# Mutating a nanobody against a hotdog fold thioesterase

Target, a hotdog fold thioesterase from *Lentibacter* (possibly one domain of the protein): MTLAKDLFDQDQMMQLLGASIIRQVEGCVELEMMVTERMVQKHGTCQGGALFTLADAAFGISANCAGREAVSQHCSITYLRPAHLGEVVVASVSLRTTVGRTSIYDVSLSTEAGGLVAEFRGVARALSK

Starting nanobody, numbered sequentially along the chain: QVKLQESGGGLVQPGGSLRLSCASSVPISTLYRMGWYRQAPGKQRELVAGIAQDGTTDYADSVKGRFTISRDDAKNTVFLQMNSLTTEDTAVYYCNARVKDDGYTYDYWGQGTQVTVSS

All structures and binding outcomes described here were computed, not measured.

## K100N

The binder's K100, in CDR3, hydrogen-bonded to the backbone of target loop residue G18. Replacing it with asparagine was predicted to weaken binding. No reliable pose emerged, but the shorter side chain may have fallen short of the loop.

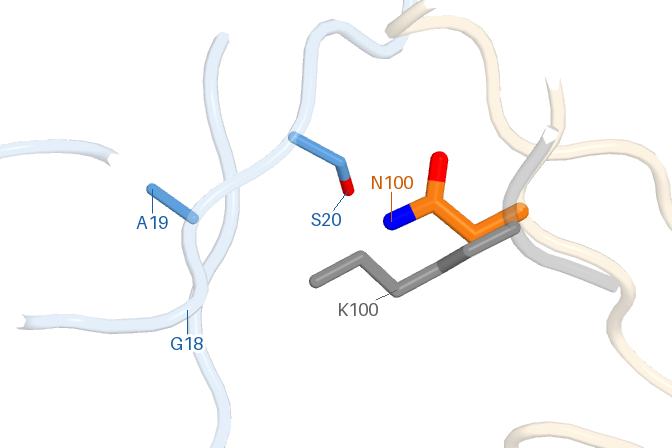
K100N laid onto the earlier pose near target G18, A19 and S20, with the old side chain gray, the new one orange and target residues blue. Throughout, dashed lines are the polar contacts of just the one model drawn; some don't hold up in repeat predictions, and the text doesn't count them.

## T57F + D58M

In the binder's CDR2, T57 grazed target L85, while D58 rested against target G86 and E87. The variant was expected to be a weaker binder than the starting design. Its placement was uncertain, and neither hydrophobic replacement could be blamed individually.

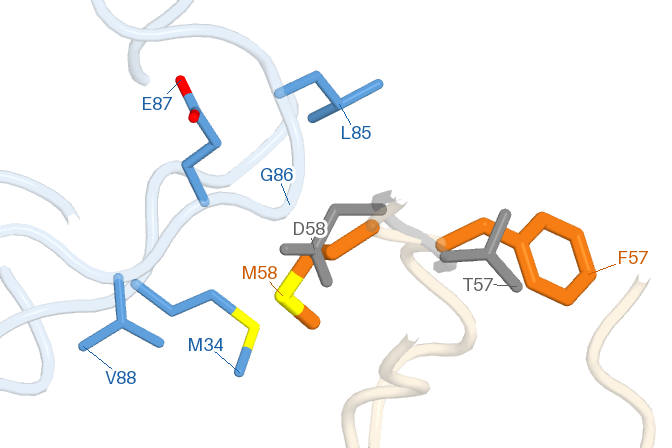
T57F + D58M laid onto the earlier pose near target M34, L85, G86, E87 and V88.

## Y32E + R98V + Y104R

The binder's Y32, in CDR1, lay against target M34. In CDR3, R98 formed salt bridges with target E32 and E112, and Y104 contacted target K5 and I21. Together, the mutations were expected to reduce affinity. The model gave no dependable pose, though removing aromatic rings and a complementary charge could each have contributed.

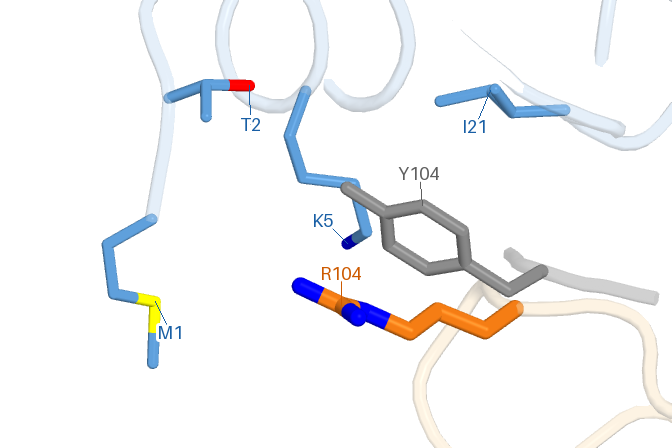
Y104R laid onto the earlier pose near target M1, T2, K5 and I21.

## R33H

The binder's R33, in CDR1, leaned on target M34 and V88. Histidine here was predicted to weaken binding, so the starting design remained the current lead. Without a trustworthy pose, the cause was unclear.

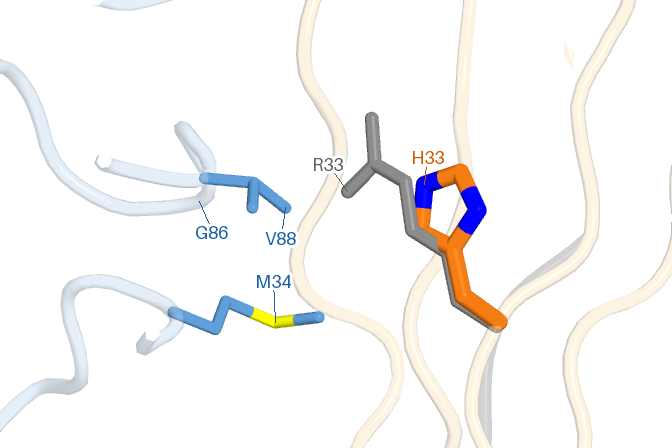
R33H laid onto the earlier pose near target M34, G86 and V88.

## Y59I + T105S

The binder's Y59, in CDR2, had no persistent target contact. T105, in CDR3, hydrogen-bonded to target S20 and E32, packed against E32 and paired its backbone with that of target I21. This variant was expected to be a stronger binder and became the current lead.

S105 kept the interactions with E32 and I21 but not the bond to S20, and I59 made no lasting contact. The binder's D58 left target G86 and approached the like-charged E87. These changes did not explain the gain, and neither mutation could be credited alone.

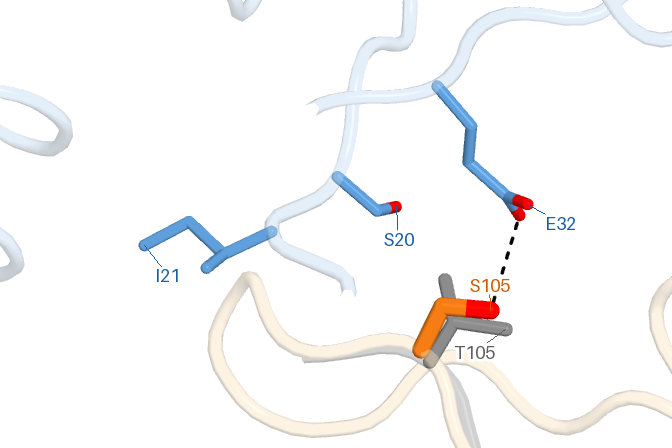
T105S beside target S20, I21 and E32.

## R98H

In the current lead, the binder's R98 still formed salt bridges with target E32 and E112. Histidine was expected to reduce affinity sharply, and no convincing pose was found. Shorter and mostly uncharged at neutral pH, it probably could not replace arginine against these carboxylates.

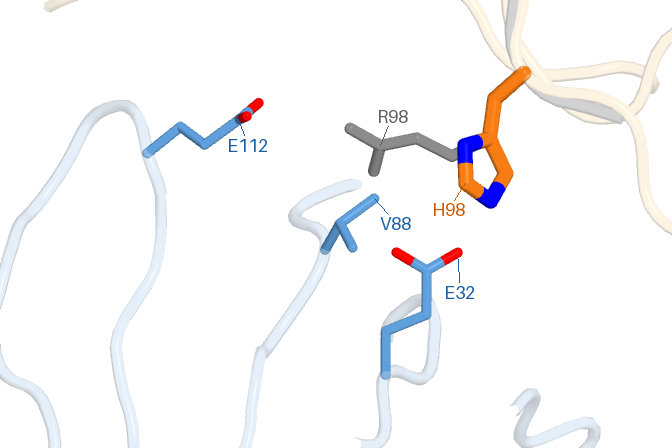
R98H laid onto the earlier pose near target E32, V88 and E112.

## Y32H

The binder's Y32 lay against target M34 and now also hydrogen-bonded to its backbone. The histidine variant was predicted to weaken binding. H32 only brushed M34, although the binder's D58 regained contact with target G86. In this pose, the smaller ring apparently lacked tyrosine's reach.

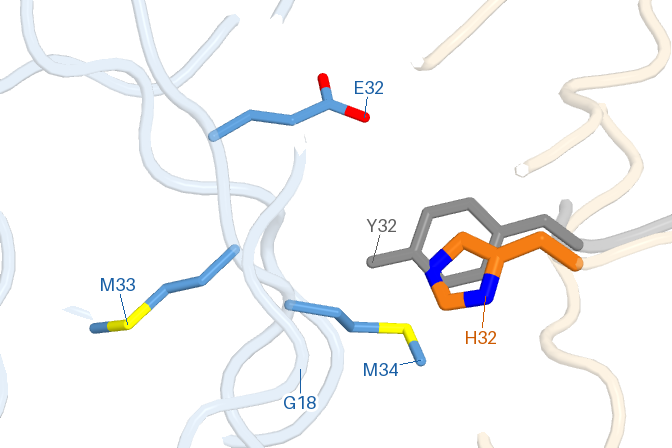
Y32H beside target G18, E32, M33 and M34.

## Y104Q

The binder's Y104 rested on target K5 and I21. With glutamine in its place, the nanobody was expected to be a much weaker binder. The pose was unreliable, but a flexible, polar amide was probably a poor substitute for a broad ring against isoleucine.

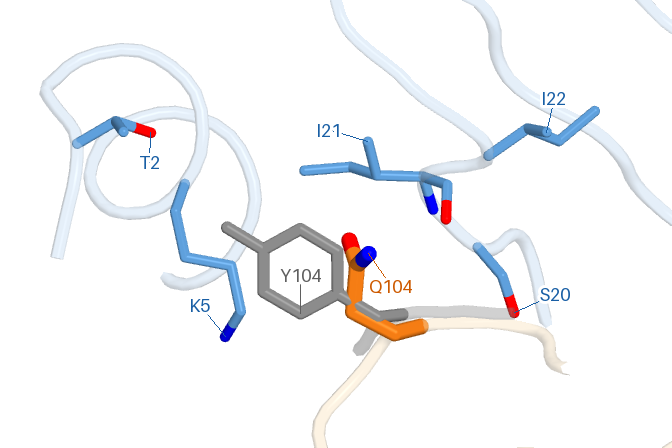
Y104Q near target T2, K5, S20, I21 and I22.

## R33H with Y59I + T105S in place

In the current lead, the binder's R33 contacted target M34 and V88 and formed a salt bridge with target E112. This time histidine was expected to enhance affinity, and it was carried forward.

The pose shifted, leaving H33 against M34 alone. The binder's Y32 lost its hold on M34, and framework residue Y37 exchanged its hydrogen bond to target E112 for packing and a backbone hydrogen bond at target G86. Framework Q44 bonded to the backbone of target A113. Since the same mutation had been unfavorable in the starting design, its benefit seemed to depend on the background and the new placement it allowed.

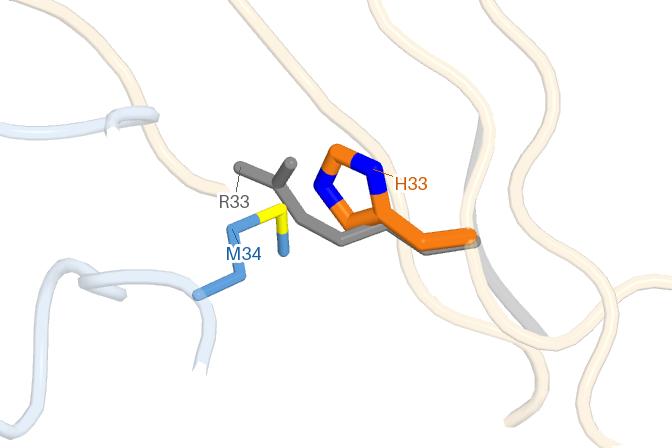
R33H beside target M34, with the old binder laid onto the new pose.

## G103S

The binder's G103, in CDR3, made a backbone-to-backbone hydrogen bond with target I21. Serine was predicted to weaken binding greatly. The variant could not be placed with confidence, so its contacts offered no explanation.

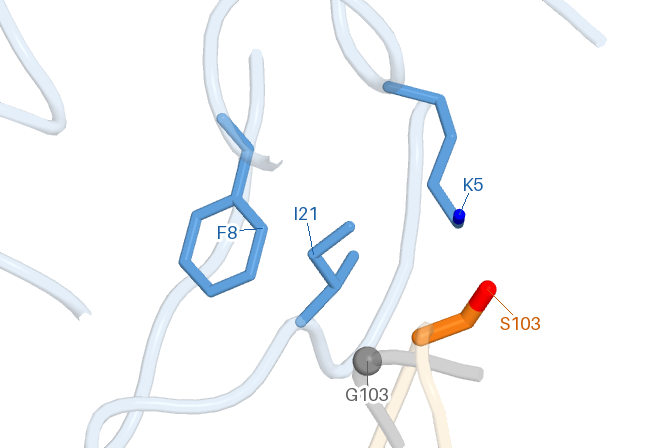
G103S laid onto the earlier pose near target K5, F8 and I21.

## D58N + Y104S + S105Y

The binder's D58 now sat against target T36, E37 and L85, bonding to the backbone of E37 despite their like charges. Binder Y104 contacted target I21, and S105 hydrogen-bonded to target S20. A large reduction in affinity was expected for this combination, which gave no reliable pose. Any relief of charge repulsion may have been outweighed by losing the ring at 104 or adding bulk at 105.

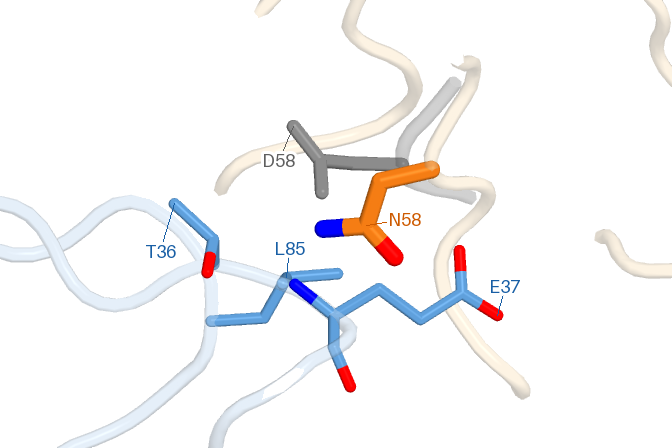
D58N laid onto the earlier pose near target T36, E37 and L85.

## D58G + R98Y + Y104V

The binder's D58 lay along target T36, E37 and L85, R98 paired with target E32, and Y104 met target I21. This variant was expected to be a far weaker binder, and its placement was uncertain. The mutations were not separated, but the result fitted the earlier losses on replacing R98 or Y104 alone.

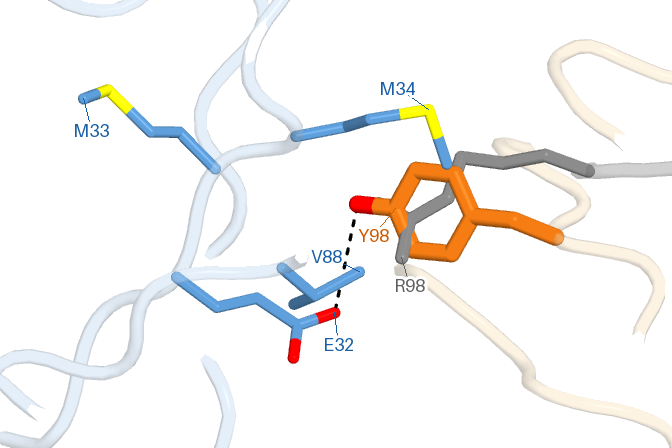
R98Y near target E32, M33, M34 and V88.

## T56H

The binder's T56, in CDR2, hydrogen-bonded to target helix residue R38. Histidine was predicted to strengthen binding and joined the current lead. H56 kept the hydrogen bond and also packed against R38, while the binder's Q44 lost its bond to target A113. The flat ring probably offered the arginine more surface than threonine had.

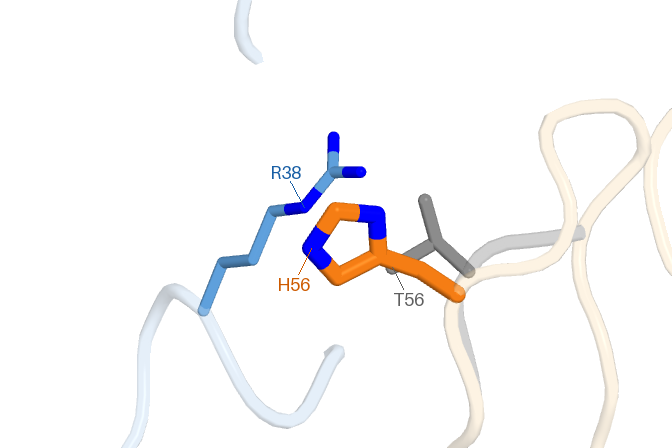
T56H beside target R38.

## I28V + T57R + G103S

The binder's I28, in CDR1, made no sustained target contact, T57 skimmed target E37, and G103 paired with the backbone of target I21. The combination was expected to enhance affinity, and all three mutations were retained.

V28 and R57 made no new contacts. S103 preserved the backbone pairing, nestled against target K5, F8 and I21, and hydrogen-bonded to target D9. The binder's Q44 regained its bond to target A113, while D102 lost a backbone hydrogen bond with target K5. Serine's new contacts may have helped, but G103S alone had been strongly unfavorable in an earlier lead. Any benefit therefore seemed to require T56H, I28V or T57R.

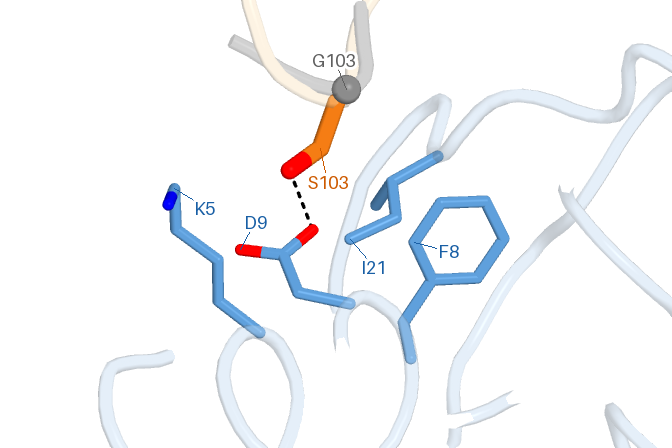
G103S beside target K5, F8, D9 and I21.

## Y104F

The binder's Y104 rested against target I21. Phenylalanine was predicted to leave binding essentially unchanged, so the current lead kept tyrosine. F104 made the same contact, suggesting that the ring mattered more than its hydroxyl.

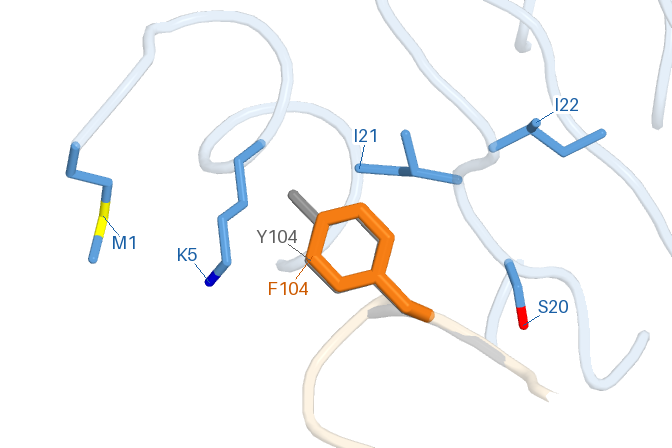
Y104F beside target M1, K5, S20, I21 and I22.

## The final design and what the target wants

The best design carried I28V + R33H + T56H + T57R + Y59I + G103S + T105S. It had a confidently modelled interface and was expected to be a much stronger binder than the starting nanobody.

Final sequence: QVKLQESGGGLVQPGGSLRLSCASSVPVSTLYHMGWYRQAPGKQRELVAGIAQDGHRDIADSVKGRFTISRDDAKNTVFLQMNSLTTEDTAVYYCNARVKDDSYSYDYWGQGTQVTVSS

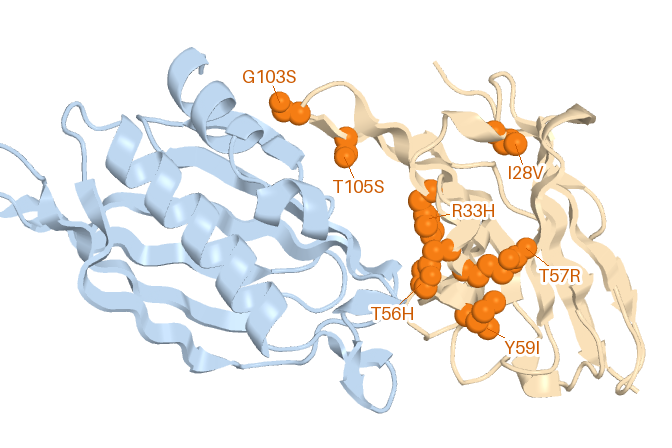
The final complex, with the target pale blue, the binder pale orange and side chains that differ from the start as orange spheres.

The predictions favored a CDR3 anchored along the target's S20–I21 strand. On the binder, that meant a long, positive side chain at 98 for target E32, lysine at 100 to reach target G18, A19 and S20, and an aromatic ring at 104 against target I21. Small residues at 103 and 105 supplied hydrogen bonds to the strand, and the binder's D102 paired with target K5.

Elsewhere, the predictions favored histidine at binder position 56 against target R38, which also formed a salt bridge with binder D54. The binder's D58 and K64 met target E37, while framework residues Y37, L47 and Q44 covered target L85, G86 and A113.

The predictions argued against removing the binder's charge at 98 or its ring at 104, against shortening K100 and, in the earlier pose, against replacing Y32. Histidine at 33 and serine at 103 were favored only alongside other mutations, so each needed judging in the design that carried it.